Designing a nanobody against a VOC domain protein

How can one binder suit both greasy and charged surfaces? The site on this VOC domain-containing protein from the Terrabacteria group is mostly loops, where leucines and aromatic rings lie among aspartates, arginines and backbone groups able to form hydrogen bonds.

Target sequence: MHWSHVGLNCKDQKTTEEFYTRLFGFARARVVELGDSEIVFLRKDAAYLELFPAAGATTAAVNDGPGQAGVMRHLAFQTDSVDAFLAELGDEADITLGPLDFDDYICGWRTVWVRDPDGVIVEVSQGFEDDGRHDKDGA

Starting nanobody: QVQLQESGGGLVQAGGSLRLSCKASGITVSDYIMTWYRQAPGKERELVALIFPFGLTHTVDSVKGRFTISRDNVQNTVYLEMNNLKPEDTAVYYCNASNEDRLIDYWGQGTQVTVSS

A model of the two together, with the target as the first chain:
Amino acid sequence: MHWSHVGLNCKDQKTTEEFYTRLFGFARARVVELGDSEIVFLRKDAAYLELFPAAGATTAAVNDGPGQAGVMRHLAFQTDSVDAFLAELGDEADITLGPLDFDDYICGWRTVWVRDPDGVIVEVSQGFEDDGRHDKDGA
Amino acid sequence: QVQLQESGGGLVQAGGSLRLSCKASGITVSDYIMTWYRQAPGKERELVALIFPFGLTHTVDSVKGRFTISRDNVQNTVYLEMNNLKPEDTAVYYCNASNEDRLIDYWGQGTQVTVSS
């Protein structure tokens, strides 16, 4: 079993595709045609985003705190440079939090959170690496 | 009805200490990103320190080592411990409750901190 994809409901699949291809290096991998609509798969390395049509859908209700079990908290990506990501994001950036430095926990750890076109929270971080405590059979 | 009430401000000599408190009602402080901001006269409001629901903290470089954010979940209160205060720390200090998407954004009324040389 291997990790495959996350599905996103999109008010506008083209806008979402442009967001993830431009900023996160995804590329269109497949289109499943359904007559008047389509499902678009974007790929980055071994994983996919699956874009579903949801024109006319409402944005998800406000998350009023982290107490909602069963709700996806955010998507997350790692980069070599949060500052380079922010420069590419430009003036249209919908930054919801940060950039913040967490050097006291991991030297060089820096994070920013942005909102995608449908309100999905996307975390972008640098300097995050495993501490080796999860290295069971390879130790 | 969400309310955040700051207290503990005042006049203090340089090198002194203060502890600010933010008592919350209508929310549970451990469910939110709790943040202290400050605004000096003629300046923009700036982030000072924050604490995540799961306990991760961030403190800006200008006050790192001098200011510490903490919370008491039993008292539903967030603190800012301020040590070795400088005249540059003079500002109105605000408590904020928010989440990662900033669609929730509650503010207190602020408490004045004045550091004399």

Every structure and binding change here is a computational prediction, not an observation. Residues are numbered sequentially along each chain, without an antibody numbering scheme. Each step mutates the nanobody that is the running best and is compared with it.

What happens with F52E and D101F? Phe52, in CDR2, rests against the target's Leu97, Leu100, Phe102 and Trp113, while Asp101, in CDR3, touches target Ile121 and forms a backbone hydrogen bond with Arg115. Predicted binding is far weaker, and no reliable pose emerges. Putting a charge against that greasy patch is a plausible cause.

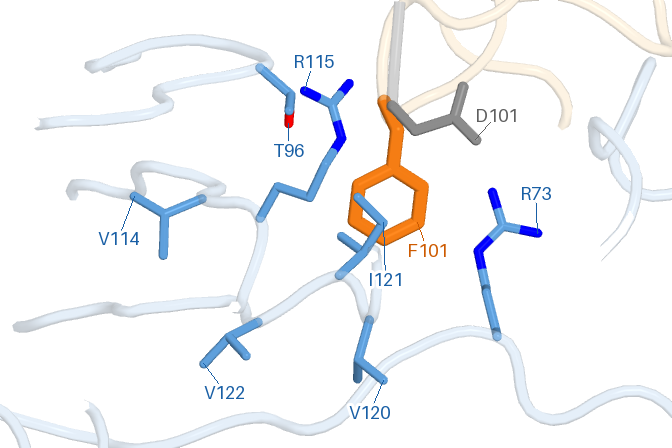
D101F overlaid on the earlier pose near target Arg115 and Ile121, with the old side chain gray, the new one orange and target residues blue. Here and below, any dashes link polar atoms that lie close in one sampled model; the text follows the consensus of the predictions, so the two can differ.

How do F54E and H58S fare in CDR2? Phe54 only grazes target Arg73, and His58 lies against target Leu100, Asp101 and Phe102, bonding to the aspartate's backbone. The predicted effect is positive. Glu54 forms a salt bridge with Arg73, and the smaller Ser58 keeps the backbone bond while framework Leu47 reaches Leu100. Either change could be responsible, and both enter the running best.

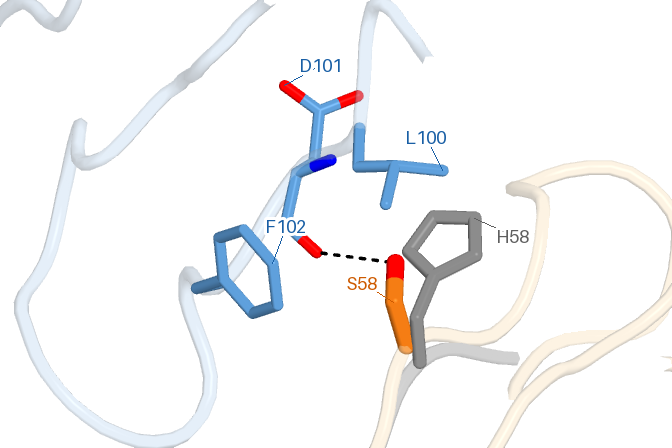
H58S beside target Leu100, Asp101 and Phe102.

What about T57P, S58T and E100Y? Thr57 hydrogen-bonds to target Tyr105, and Ser58 to the backbone of target Asp101. Glu100, in CDR3, pairs with the target's Arg73 and bonds to its His74 and Thr96. The combination is predicted to diminish binding. Tyr100 finds new contacts, but probably cannot repay the lost salt bridge and the hydrogen bonds surrendered by all three positions.

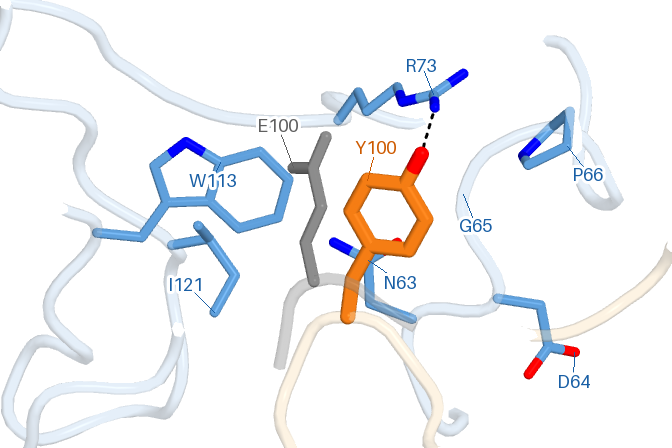
E100Y among target Asn63, Gly65, Arg73 and Trp113.

Does CDR3 gain from N99Y, D101S and L103Y? Asn99 and Asp101 both bond to the backbone of target Asn63, and Leu103 touches target Val62. Predicted binding is stronger, and all three are carried forward. Tyr99 lies along the target's loop from Asn63 to Gly65, Ser101 bonds to Asn63 and Asp64, and Tyr103 meets Asp64 and Arg115. A neutral hydroxyl likely suits Asp64 better than another acid does.

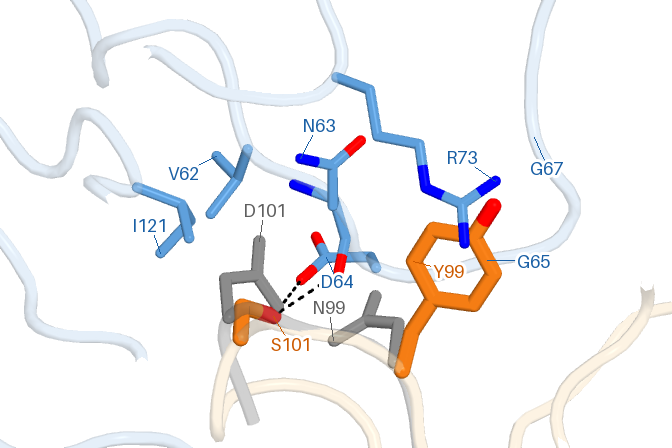
D101S and N99Y near target Asn63, Asp64 and Gly65.

What if S58L and Y103F remove two hydroxyls? Ser58 bonds to the backbone of target Asp101, and Tyr103 leans on target Asp64 and Arg115. The predicted effect is strongly negative. Leu58 cannot make the bond, Phe103 shifts to target Val62, and Phe52 loses part of its patch, suggesting that the added bulk disturbs CDR2.

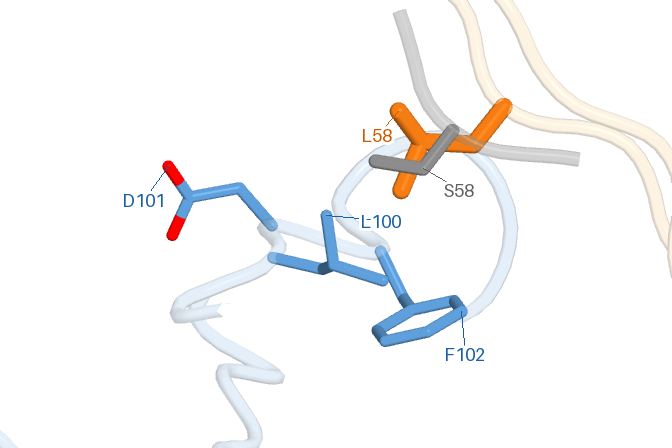
S58L beside target Leu100, Asp101 and Phe102.

Where do F52K, S101R and Y103I lead? Phe52 covers the greasy patch, Ser101 bonds to target Asn63 and Asp64, and Tyr103 touches target Asp64 and Arg115. They are predicted to be very harmful. Arg101 and Ile103 both find partners, but Lys52 abandons the patch and sits near target Arg73, where like charges probably repel.

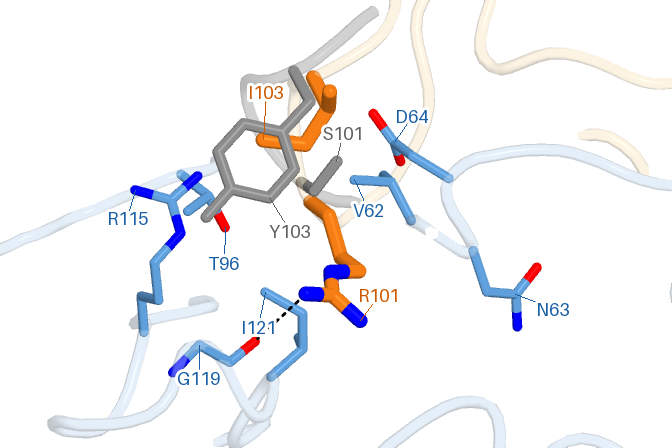
S101R and Y103I near target Val62, Asp64, Gly119 and Ile121.

How would D31M and E100R change things? Asp31, in CDR1, touches target Pro66, and Glu100 pairs with target Arg73. Predicted binding is weaker. Met31 keeps its contact, whereas Arg100 turns toward target Asp64 and Leu97. Losing the bonds to Arg73 and His74 is the likelier cost.

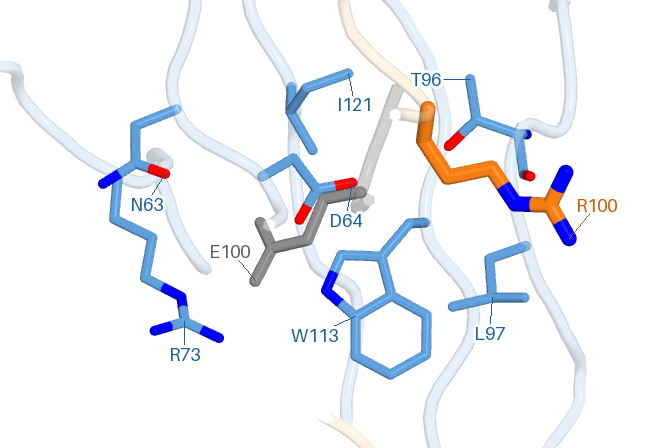
E100R near target Asp64, Arg73 and Leu97.

What comes of G55E, L56F, E100Q and R102Y? Gly55 skims target Tyr105, Leu56 nestles against target Phe102, Tyr105 and Trp109, Glu100 holds target Arg73, and Arg102 touches target Thr96. Together they are predicted to diminish binding sharply. Phe56 retains only Tyr105, and neutral Gln100 makes just glancing contacts, so both loops appear to lose their grip.

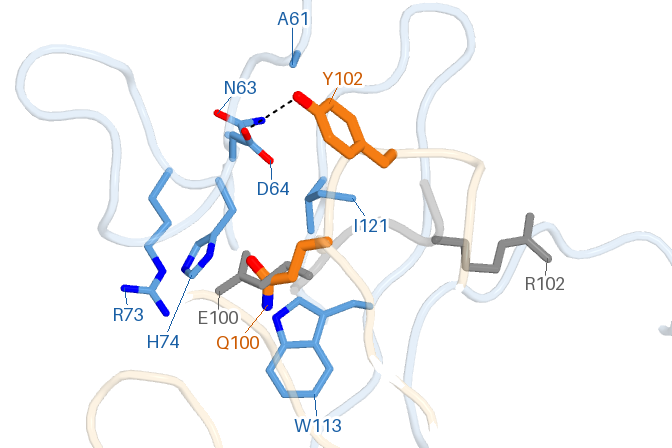
E100Q and R102Y near target Ala61, Asp64, Arg73 and His74.

And F52I, G55E, S58R and I104V? Phe52 fills the greasy patch, Gly55 skims target Tyr105, Ser58 bonds to target Asp101, and Ile104 touches target Asp64. Predicted binding is much weaker. Arg58 gains a salt bridge with that Asp101, but Ile52 has no lasting contact. Being hydrophobic may not be enough at position 52.

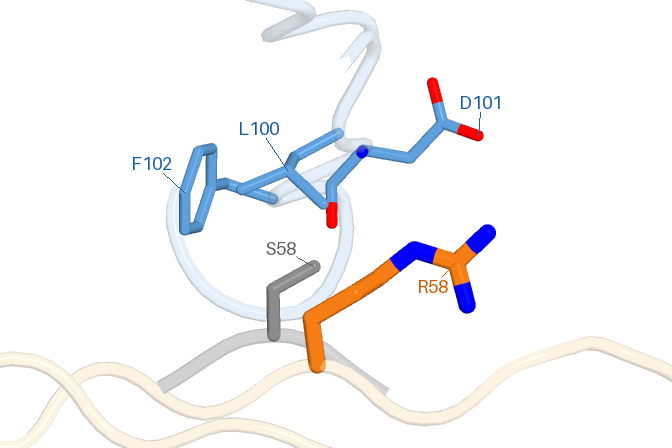
S58R beside target Leu100, Asp101 and Phe102.

How does the interface respond to F52W, T57V, R102Y and I104R? Besides Phe52 on its patch, the old residues meet the target's Tyr105, Thr96 and Asp64, respectively. The predicted effect is strongly negative. Trp52 keeps the same partners, Val57 keeps only its backbone bond, and Tyr102 and Arg104 hardly reach the target. These modest losses do not readily explain so large a drop.

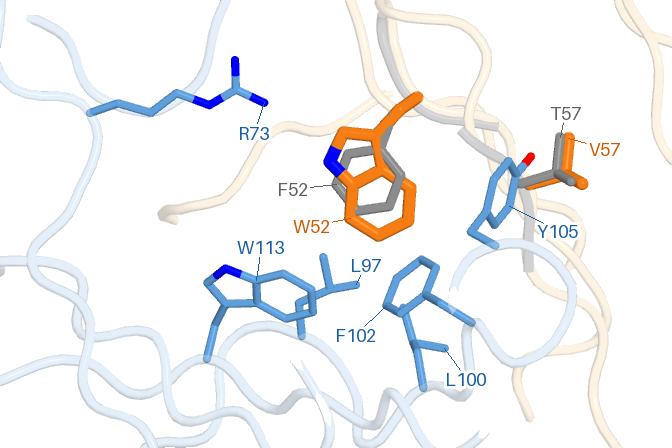
F52W and T57V near target Leu97, Leu100, Phe102, Tyr105 and Trp113.

What follows from Y32R, E100D and Y103I? Tyr32, in CDR1, touches target Gly65, Glu100 bonds to target Arg73, His74 and Thr96, and Tyr103 meets target Asp64 and Arg115. The set is predicted to be harmful. Arg32 loses steady contact, and Ile103 only brushes Arg115. Asp100 keeps the salt bridge without the His74 and Thr96 bonds, hinting that length matters as well as charge.

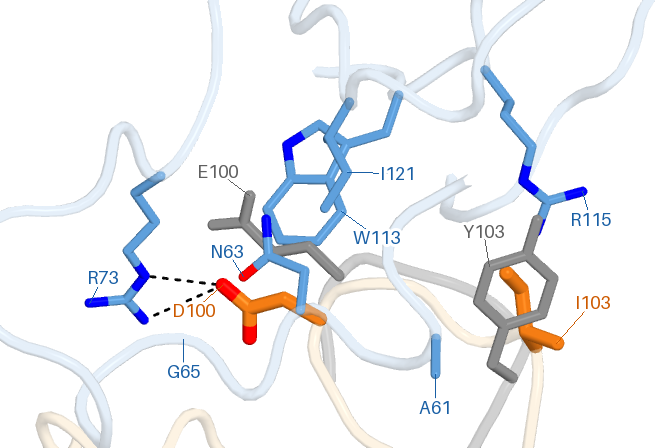
E100D and Y103I near target Asn63, Arg73, Trp113 and Arg115.

Is CDR3 better served by Y99E, R102Y and I104R? Tyr99 lines the target's Asn63 loop, Arg102 touches target Thr96, and Ile104 touches target Asp64. Predicted binding is far weaker. Tyr102 keeps Thr96, but Glu99 brings negative charge up to Asp64, and CDR1 loses its contacts. Repulsion probably contributes.

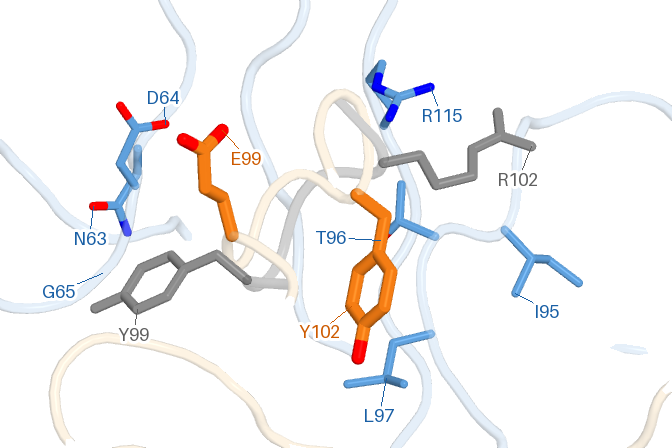
Y99E and R102Y near target Asp64, Thr96 and Leu97.

What do L56E and S101D do? Leu56 sits among the target's Phe102, Tyr105 and Trp109, and Ser101 bonds to target Asn63 and Asp64. They are predicted to diminish binding greatly, leaving no dependable pose. Earlier designs bound in the model with an aspartate at 101, so suspicion falls more on the acid placed among aromatic rings.

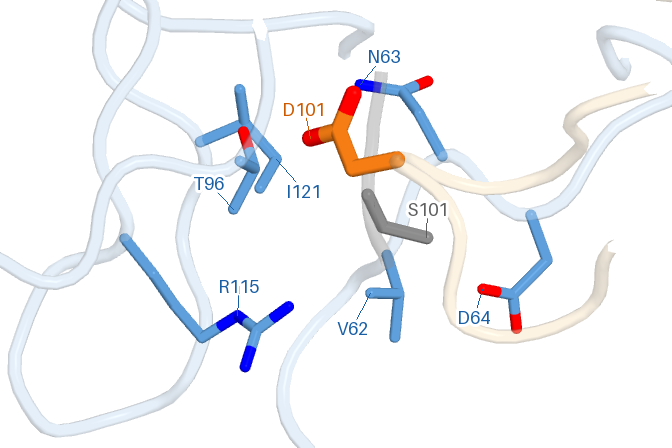
S101D overlaid on the earlier pose near target Asn63, Asp64 and Arg115.

How about F52L, T57S, Y99R and S101K? Phe52 spans the greasy patch, Thr57 bonds to target Tyr105, and Tyr99 and Ser101 hold the target's Asn63 loop. The predicted effect is negative. Ser57 preserves its bonds and Arg99 pairs with target Asp64, but Lys101 gives up the loop's hydrogen bonds and Leu52 reaches only target Phe102. Those losses seem to outweigh the new salt bridge.

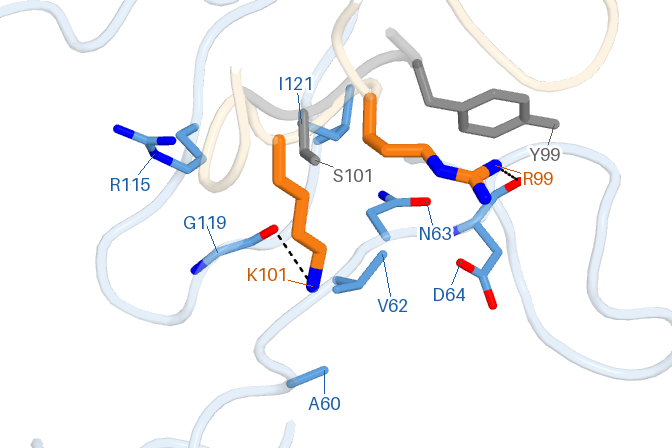
S101K and Y99R near target Asn63, Asp64, Gly119 and Ile121.

What results from T57I, R102G, Y103I and I104T? Thr57 bonds to target Tyr105, Arg102 touches target Thr96, and Tyr103 and Ile104 both meet target Asp64. This step is predicted to boost binding, and all four join the running best. Ile57 keeps the backbone bond, Ile103 stays on Asp64, and Thr104 adds a hydrogen bond to Asp64's backbone. Gly102 makes little contact but may let CDR3 settle. Y103I also appeared in unfavorable steps, a reminder that a group's result is no verdict on each member.

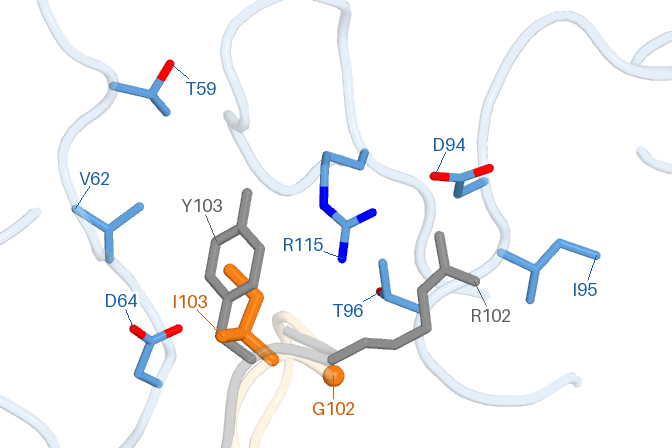
Y103I and R102G near target Asp64, Thr96 and Arg115.

Where do F52Y, L56K and I103M take the design? Phe52 covers the patch, Leu56 touches target Phe102 and Tyr105, and Ile103 touches target Asp64. Predicted binding is much weaker, with no trustworthy pose. A hydroxyl and a charge on that greasy face may be costly to bury.

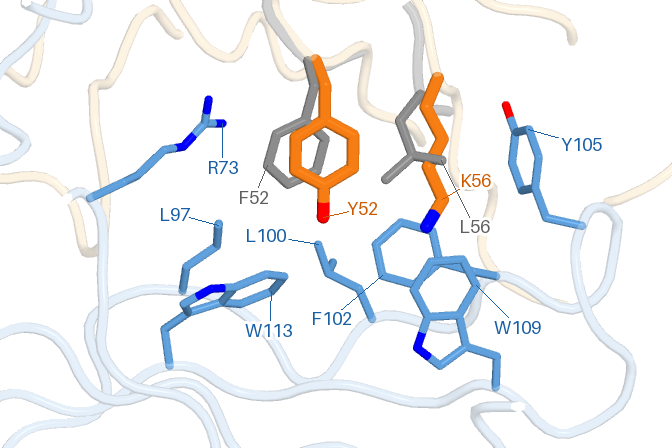
F52Y and L56K overlaid on the earlier pose near target Leu100, Phe102, Tyr105 and Trp113.

What is the effect of F52M, Y99P and S101N? Phe52 occupies the patch, while Tyr99 lines the target's Asn63 loop and Ser101 bonds to it. They are predicted to be very harmful. Met52 keeps most partners, but Pro99 loses steady contact and Asn101 drops the bonds to target Asn63 and Asp64. Releasing that loop is a likely cause.

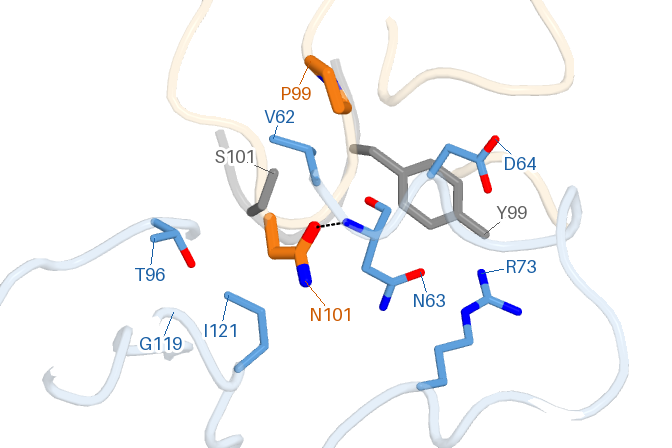
S101N and Y99P near target Asn63, Asp64 and Ile121.

How do L50I, I57D and S58R play out in CDR2? Leu50 touches target Leu100, Ile57 bonds through its backbone to target Tyr105, and Ser58 bonds to target Asp101. The predicted effect is strongly negative. Asp57 adds a hydrogen bond and Arg58 a salt bridge, while Ile50 slips back from Leu100. Looser packing may matter, though the contacts leave the drop largely unexplained.

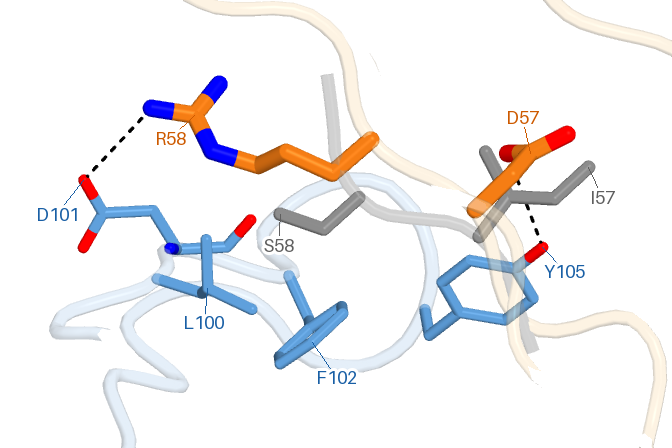
S58R and I57D near target Asp101, Phe102 and Tyr105.

The overall best design carries F54E, T57I, H58S, N99Y, D101S, R102G, L103I and I104T. Its predicted binding is far stronger than the start's, and its interface is modelled with confidence.

Final nanobody: QVQLQESGGGLVQAGGSLRLSCKASGITVSDYIMTWYRQAPGKERELVALIFPEGLISTVDSVKGRFTISRDNVQNTVYLEMNNLKPEDTAVYYCNASYESGITDYWGQGTQVTVSS

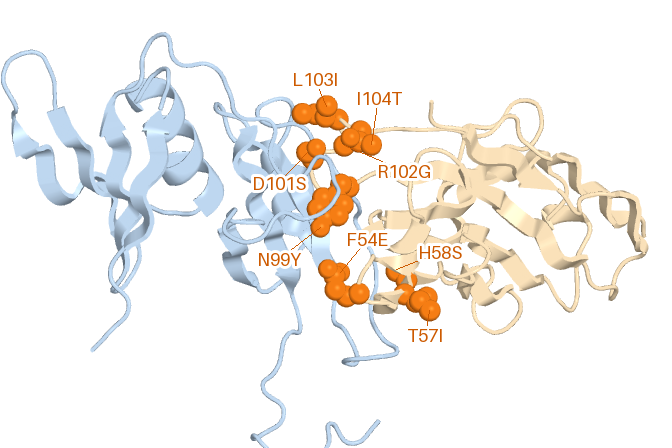
The final complex, with the target pale blue, the nanobody pale orange and side chains that differ from the start as orange spheres.

So what does this target want? Since mutations always came in groups, the lessons are inferences. The predictions favor Phe52, flanked by Leu50 and Leu56, on the greasy face formed by the target's Leu97, Leu100, Phe102, Tyr105 and Trp113. They favor glutamates at nanobody positions 54 and 100 to meet target Arg73, and a small serine at 58 to bond to the backbone of target Asp101. Along the target's Asn63 loop, they favor a ring at 99 and small hydroxyl side chains at 101 and 104. Nanobody positions 57, 102 and 103 look more forgiving.

The predictions argue against replacing Phe52 or Glu100, putting charge on the greasy face, enlarging Ser58, or placing an acid at 99 beside target Asp64. New salt bridges did not rescue designs that gave up packing elsewhere.